The binder covers a patch of beta strands and neighbouring loops on a bacterial YdhG-like domain-containing protein, a surface that mixes aromatic rings with polar side chains. The binder is a nanobody, numbered sequentially along its chain. Every structure and every effect on binding described here is computed, and none is measured.

Target: MPRPTTIAEYLQAAPREGQPHLRRLYALLKRVAPNAQEAIKWGNPFFVEPRFVFAFSAHKAHVNFVPSAASLAAFGEELKSYRTTQNMLQLPYDQPLPEDLIRRIAEHCVQTVSEREDAGFW

Starting nanobody: QVQLVESGGGSVQAGGSLRLSCAASGKIDSNYVMGWFRQAPGKEREGVAALILRDGITYYADSVKGRFTVSLDNAKNTVYLQMNSLKPEDTALYYCAAVDSDDGVLFILGYAPYWGQGTQVTVSA

The two are predicted to dock like this:
């Protein structure tokens, strides 16, 4: 199968076990950021508006949700019961997707994207 | 603690080739992503190529795909960037970078804790 060029293609090529979680995550992020551009950057789904808003990556047993570092930090207390690694929230496919928490983090990303101090997207 | 030292930069005419080297010291294992960024005068730093050490998966910026190849020599703890069919637009300071993560998204975002000092590549028309 050719390498995905859209997030829809990426989801179709993802591990079968993860596709329900990935489709739910994607639908949720589209609703939170309806005006963001979708892109595949080095094999990973990105939402940009026009700067990086959030991304995710599919793995064999989990999906990594990658908000801004500031947004992840802002929810630190609520994230204590979840596994996080290096600015990522790990979401196992064999656990319920915490949609309300993800929605609130994603909304924070959208609300704060213009306020970030770091230099450009890249 | 990881230290990265680039070498192999220089001047070439358009159409030429160069090979950059990035020697890593310290503890590099399969949990790393290593690769290359570049910055041209007056422009933002941009990702060029990356290699995920665990599975050897490589990624390239669209502007270099088919011309550049990133590779690893495990015995020497060294990552290479082979640059073929060079263009004046490839003129930049090239940086090696590394992140202790098996997920390439952090590398793409420039969240690498380890960077080299850079090696200059100049391509004349």
């Amino acid at each position: 199968m050719p390498r995905p060029t859209t997030i829809a293609e990426y989801l179709q090529a993802a591990p079968r076990e993860g596709q329900p979680h990935l489709r739910r995550l994607y639908a949720l992020l589209k609703r939170v950021a309806p005006n963001a551009q979708e892109a595949i950057k080095w094999g990973n789904p990105f939402f940009v508006e026009p700067r990086f808003v959030f991304a995710f990556s599919a793995h064999k047993a989990h999906v990594n949700f990658v908000p801004s570092a500031a947004s992840l930090a802002a929810f630190g207390e609520e994230l204590k019961s979840y596994r996080t690694t290096q600015n990522m929230l790990q979401l196992p496919y064999d656990q319920p997707l915490p949609e309300d928490l993800i929605r609130r983090i994603a909304e924070h990303c959208v609300q704060t994207v213009s306020e970030r101090e770091d230099a450009g997207f890249w | 603690q990881v230290q990265l030292v680039e070498s192999g930069g220089g001047s070439v005419q358009a159409g030429g080739s160069l090979r950059l080297s990035c020697a890593a010291s310290g503890k590099i294992d399969s949990n790393y992503v290593m690769g290359w960024f570049r910055q041209a005068p007056g422009k933002e730093r941009e990702g060029v190529a990356a290699l995920i050490l665990r599975d050897g998966i490589t990624y390239y910026a669209d502007s270099v795909k088919g011309r550049f190849t990133v590779s690893l020599d495990n015995a020497k703890n060294t990552v290479y960037l082979q640059m073929n069919s060079l263009k004046p637009e490839d003129t930049a300071l090239y940086y090696c970078a590394a992140v202790d993560s098996d997920d390439g998204v952090l590398f793409i975002l420039g969240y690498a804790p380890y960077w080299g000092q850079g090696t200059q590549v100049t391509v004349s028309a």

At the start, the nanobody's A50 and Y59 in CDR2 and F107 in CDR3 lie against target W42. Further CDR3 residues, V105, I108 and L109, cover ground that includes target N44, F46, F52, V66 and W122, while D103 hydrogen-bonds to target S57, H59 and N64. Each trial edits the best design so far, the incumbent, and is compared with it. Edits always refer to the nanobody.

The first trial, S101G, is predicted to weaken binding. This CDR3 serine only grazes target Q86, so lost contact explains little, and the variant has no reliably modelled pose to inspect. Glycine frees the backbone, which may make the loop harder to hold in shape. The starting design remains the incumbent.

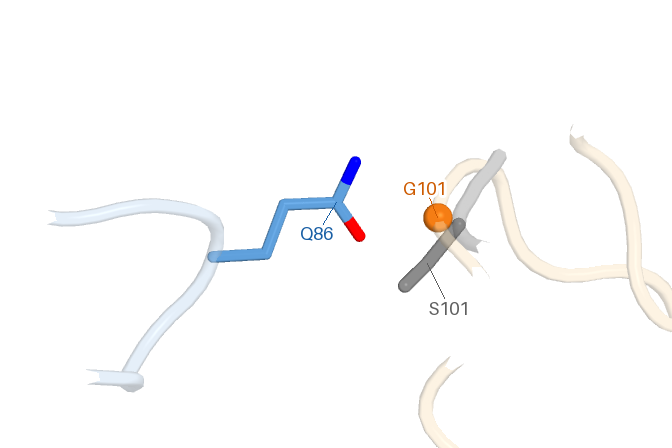
S101G near target Q86, overlaid on the incumbent's pose, with the old side chain gray, the new one orange and target residues blue. Here and below, any dashes link polar atoms that lie close in one sampled model; only those that persist from model to model count as bonds in the text.

Trial 2 combines Y59P and D103L, and is predicted to weaken binding greatly. Proline removes the ring lying on target W42, while leucine cannot make the aspartate's side-chain hydrogen bonds to target S57, H59 and N64. No dependable pose emerges, and either edit could be responsible. Both are dropped.

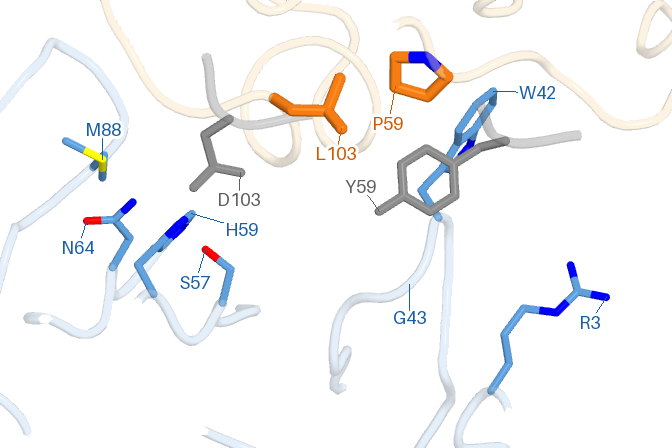
Y59P and D103L, with target W42, S57, H59 and N64.

Y59L, alone in trial 3, is predicted to weaken binding. Leucine is hydrophobic, but it lacks the flat face that tyrosine presents to target W42. The variant's placement is uncertain, so the inference that general greasiness cannot replace this ring rests on the old contact. Tyrosine stays.

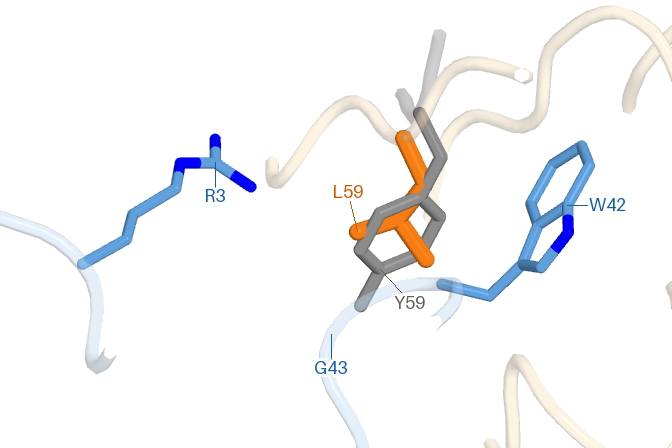
Y59L beside target R3, W42 and G43.

In trial 4, L106I is predicted to weaken binding. The CDR3 leucine rests on target Q86 and M88. Isoleucine has the same volume but branches closer to the backbone, which could spoil that fit or strain the loop. The model offers no firm pose to decide between these readings, and leucine is kept.

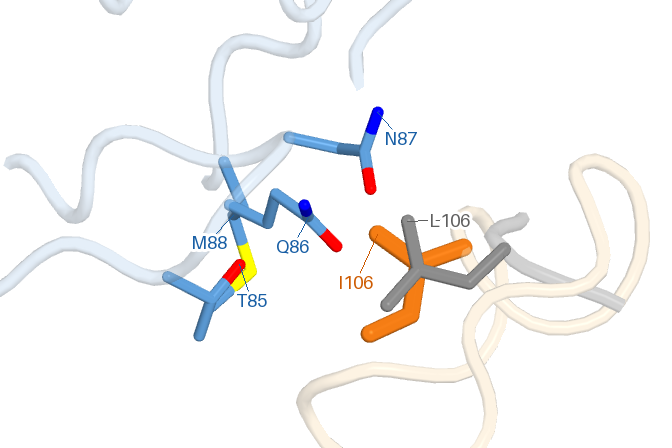
L106I next to target Q86, N87 and M88.

Together, S101L and L106H in trial 5 are predicted to weaken binding severely. A bulky side chain replaces a serine at the fringe of the interface, and a polar ring replaces the leucine on target Q86 and M88. Histidine may suit the methionine poorly, but with paired edits and no settled pose, the cause stays open. Neither is retained.

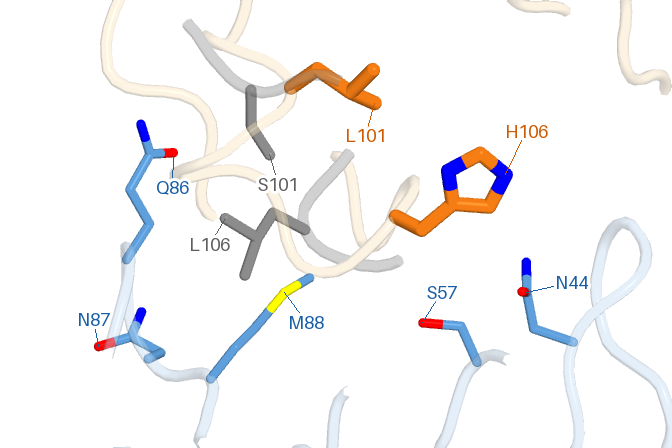
S101L and L106H overlaid on the incumbent's pose, with target Q86, N87 and M88.

Trial 6 makes the single edit L109I, which is predicted to weaken binding sharply. Nanobody L109 sits against target F46 and F52, and the isoleucine variant cannot be placed with confidence. So large an effect from moving one methyl group suggests that shape matters closely beside these rings. The leucine remains.

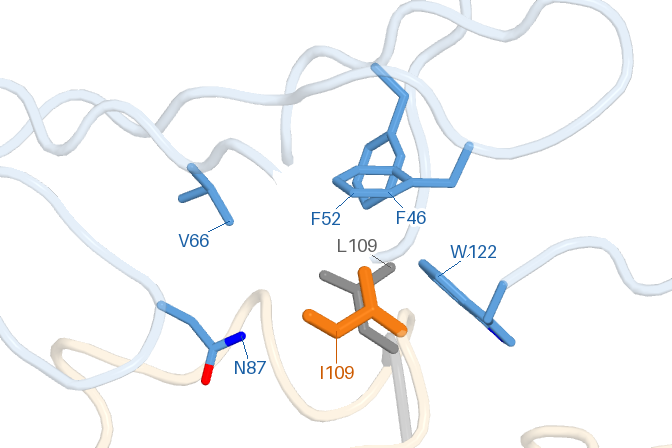
L109I among target F46, F52, V66 and W122.

The pairing of Y59E with D103S in trial 7 is predicted to weaken binding by a wide margin. Glutamate puts a charge where a ring met target W42. Serine can hydrogen-bond, but is shorter than aspartate and may not reach target S57, H59 and N64. These are possibilities only, since the pose is unresolved, and the incumbent stands.

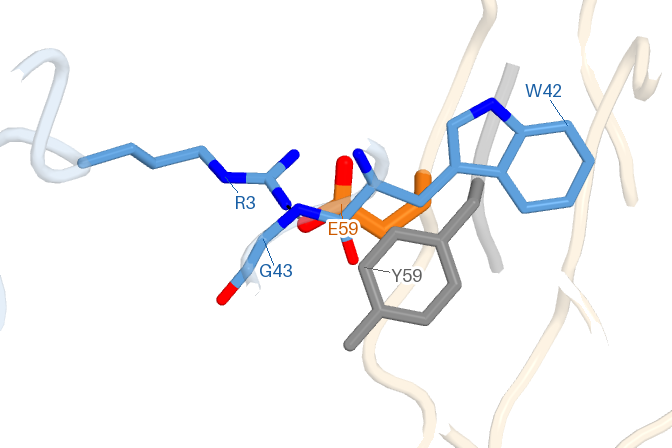
Y59E close to target R3, W42 and G43.

Trial 8 joins Y59L to Y111M and is predicted to weaken binding greatly. The nanobody gives up the tyrosine on target W42 and the CDR3 tyrosine on target N87, and no trustworthy pose results. Y59L alone cost less, which suggests that methionine at 111 adds to the damage, at least in this combination. Both edits are discarded.

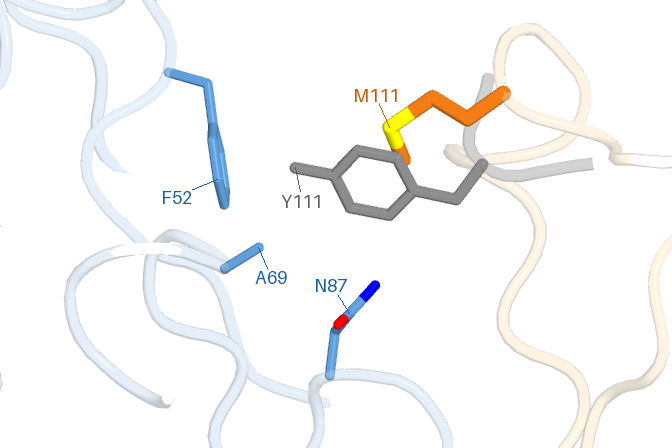
Y111M overlaid on the incumbent's pose, with target F52, A69 and N87.

With Y59Q and L106I, trial 9 is again predicted to weaken binding. Glutamine offers target W42 a polar amide in place of an aromatic ring, and isoleucine reshapes the contact with target Q86 and M88. The pose is uncertain. Because L106I is already unfavorable alone, this says little about glutamine itself. The starting design is still the incumbent.

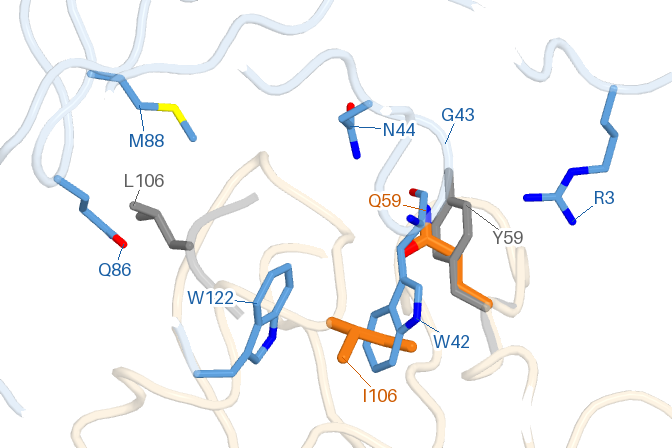
Y59Q and L106I, with target W42, G43, Q86 and M88.

In trial 10, D102E and Y111K are predicted to strengthen binding. Nanobody D102 had no consistent contact. Glutamate, one carbon longer, lies against target H59, hydrogen-bonds to target H62 and N64, and makes a backbone hydrogen bond with N64. Its carboxylate is a natural partner for these polar side chains. K111 gives up the tyrosine's contact with target N87 and only brushes target D118.

The pose also shifts. Nanobody T58 gains a backbone hydrogen bond with target R3 and I108 reaches target N44, while D103 loses its hold on target S57 and H59. The new glutamate contacts are an appealing explanation, but neither edit is tested alone, so the credit is shared. Both enter the new incumbent.

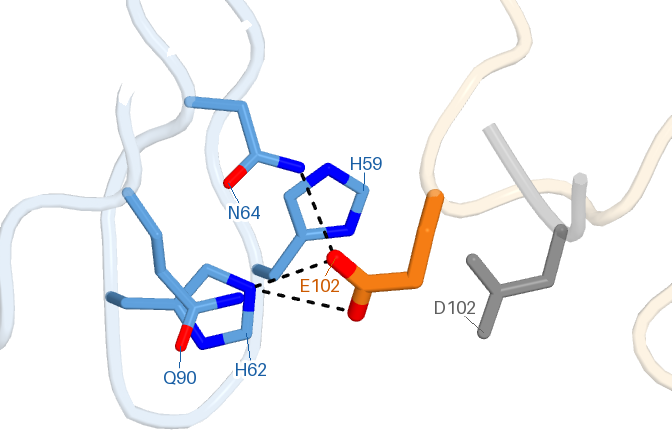
D102E with target H59, H62, N64 and Q90.

Y59F, in trial 11, is predicted to weaken binding. In the shifted pose, the nanobody's tyrosine lies against target R3, W42 and G43. Phenylalanine keeps W42 and G43 but loses R3, and a new contact between framework E44 and target G120 does not compensate. Only the hydroxyl has gone, so it probably helps the ring reach the arginine. Tyrosine is retained.

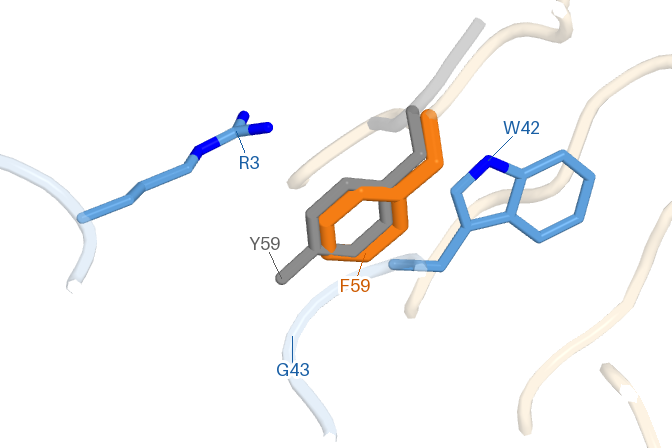
Y59F against target R3, W42 and G43.

Trial 12 introduces Y59R and S101R, which are predicted to weaken binding drastically. Arginine at 59 would bring a positive charge close to target R3, and arginine at 101 adds bulk where serine just skims target H59. Repulsion and crowding are both plausible, but there is no credible pose in which to check them. The incumbent is unchanged.

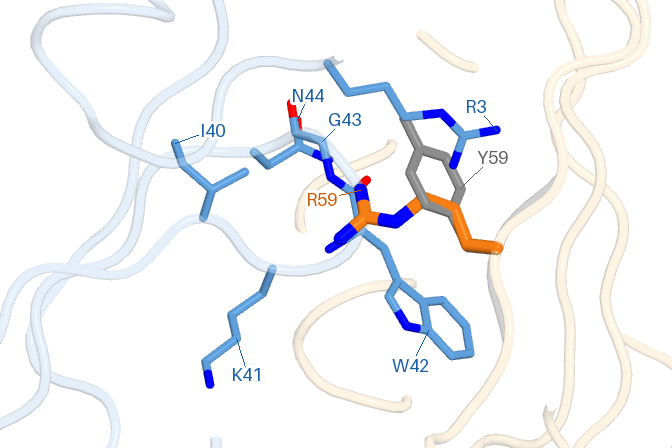
Y59R overlaid on the incumbent's pose, with target R3, K41, W42 and G43.

I57W and Y59L, the CDR2 edits of trial 13, are predicted to weaken binding greatly. Tryptophan settles against target R3, which isoleucine scarcely reached, but leucine at 59 keeps only W42 and loses R3 and G43. Farther away, nanobody E102 loses a hydrogen bond to target N64 and I108 leaves target N44. A local gain can thus come with losses across the interface, and the pair is rejected.

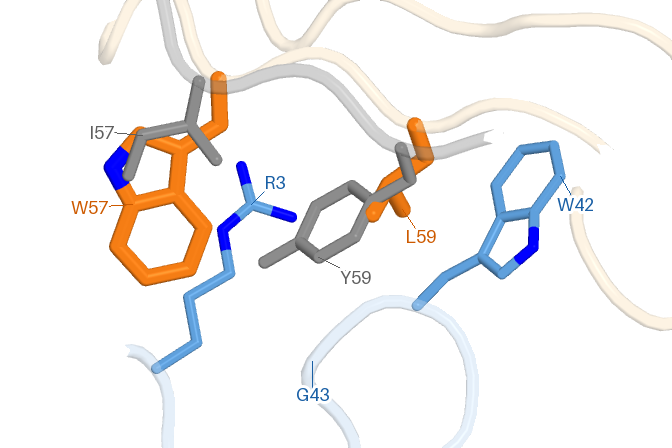
I57W and Y59L beside target R3, W42 and G43.

For trial 14, V105K and I108L are predicted to weaken binding severely. Nanobody V105 rests on target N44, F46 and V66, a largely nonpolar setting that should suit a charged lysine poorly. I108 fits among target K41, W42, N44, F46 and W122, where even an isomer might sit differently. The variant has no convincing pose and the two effects cannot be separated, so both original residues stay.

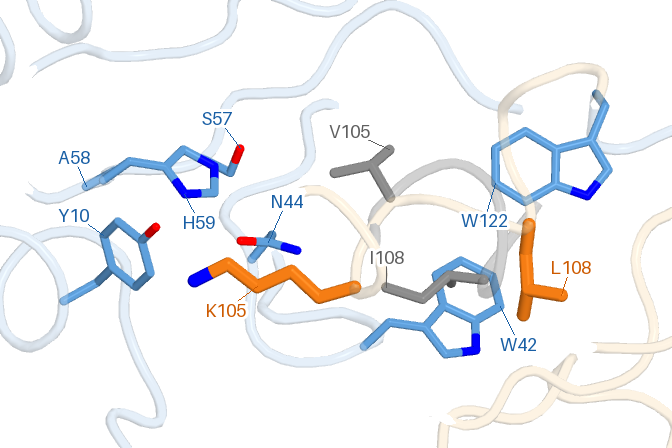
V105K and I108L, with target W42, N44, S57 and W122.

G104L, in trial 15, is predicted to strengthen binding. This CDR3 glycine made no lasting contact, and leucine comes only into light contact with target W42 and N44, too little to explain the result well. It may restrict the loop's motion or shelter the edge of the hydrophobic patch. The edit joins D102E and Y111K in the incumbent.

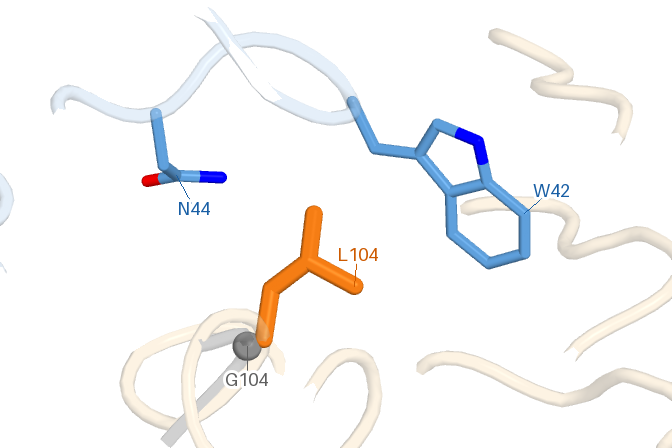
G104L near target W42 and N44.

Trial 16 tests I108W, which is predicted to weaken binding sharply. Tryptophan still meets target K41, W42 and F46 and picks up F121, but it loses the isoleucine's contacts with N44 and W122. The large, flat ring seems unable to fill this site as the compact, branched side chain does, despite the aromatic surroundings. Isoleucine is kept.

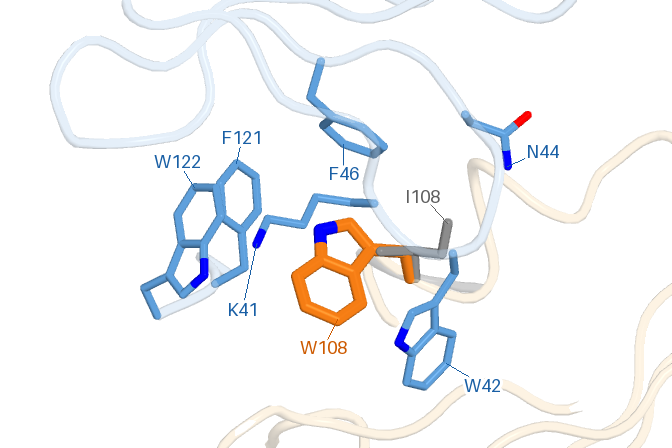
I108W among target K41, W42, N44, F46, F121 and W122.

In trial 17, E102N is predicted to leave binding about the same. In the incumbent, glutamate lies against target H59, makes backbone hydrogen bonds with H59 and N64, and hydrogen-bonds to H62. Asparagine loses H62 and N64, but keeps its H59 contacts and adds a hydrogen bond there. Neither the negative charge nor the bond to H62 therefore appears essential. With no clear gain, glutamate stays.

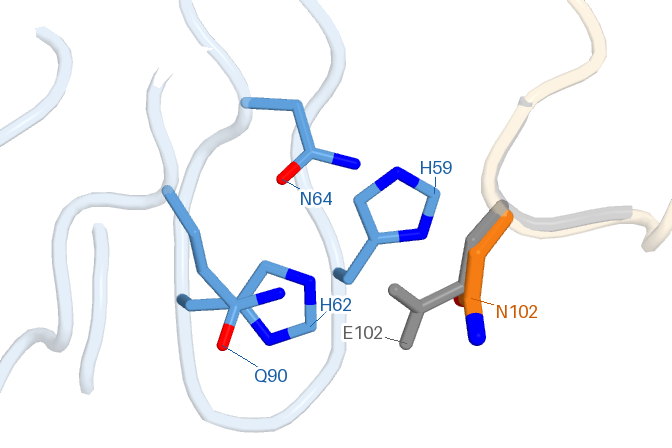
E102N with target H59, H62, N64 and Q90.

The best design overall carries D102E, G104L and Y111K. It is predicted to bind far more strongly than the starting nanobody, though confidence in its modelled interface is only moderate.

Final nanobody: QVQLVESGGGSVQAGGSLRLSCAASGKIDSNYVMGWFRQAPGKEREGVAALILRDGITYYADSVKGRFTVSLDNAKNTVYLQMNSLKPEDTALYYCAAVDSEDLVLFILGKAPYWGQGTQVTVSA

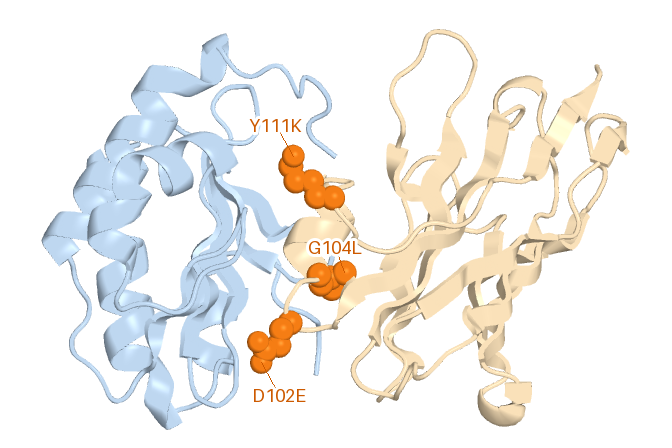
The final complex, with the target pale blue, the nanobody pale orange and the side chains that differ from the start as orange spheres.

For this target, the predictions favor close hydrophobic packing around W42, F46 and F52, flanked by hydrogen bonds. In the nanobody's CDR2, that means tyrosine at 59, whose ring and hydroxyl together appear to span target R3, W42 and G43. In CDR3, it means isoleucine at 108 between target W42, F46 and W122, leucine at 109 against target F46 and F52, and leucine at 106 on target M88. V105 and F107 complete the patch, although the first is changed only in a pair and the second never.

At the edge, the predictions favor a polar side chain at 102 that engages target H59, with glutamate and asparagine about equal, and leucine over glycine at 104. Lysine at 111 is supported only alongside D102E. They argue against replacing the tyrosine at 59, putting glycine at 101 or tryptophan at 108, and treating isoleucine as interchangeable with leucine at 106 or 109.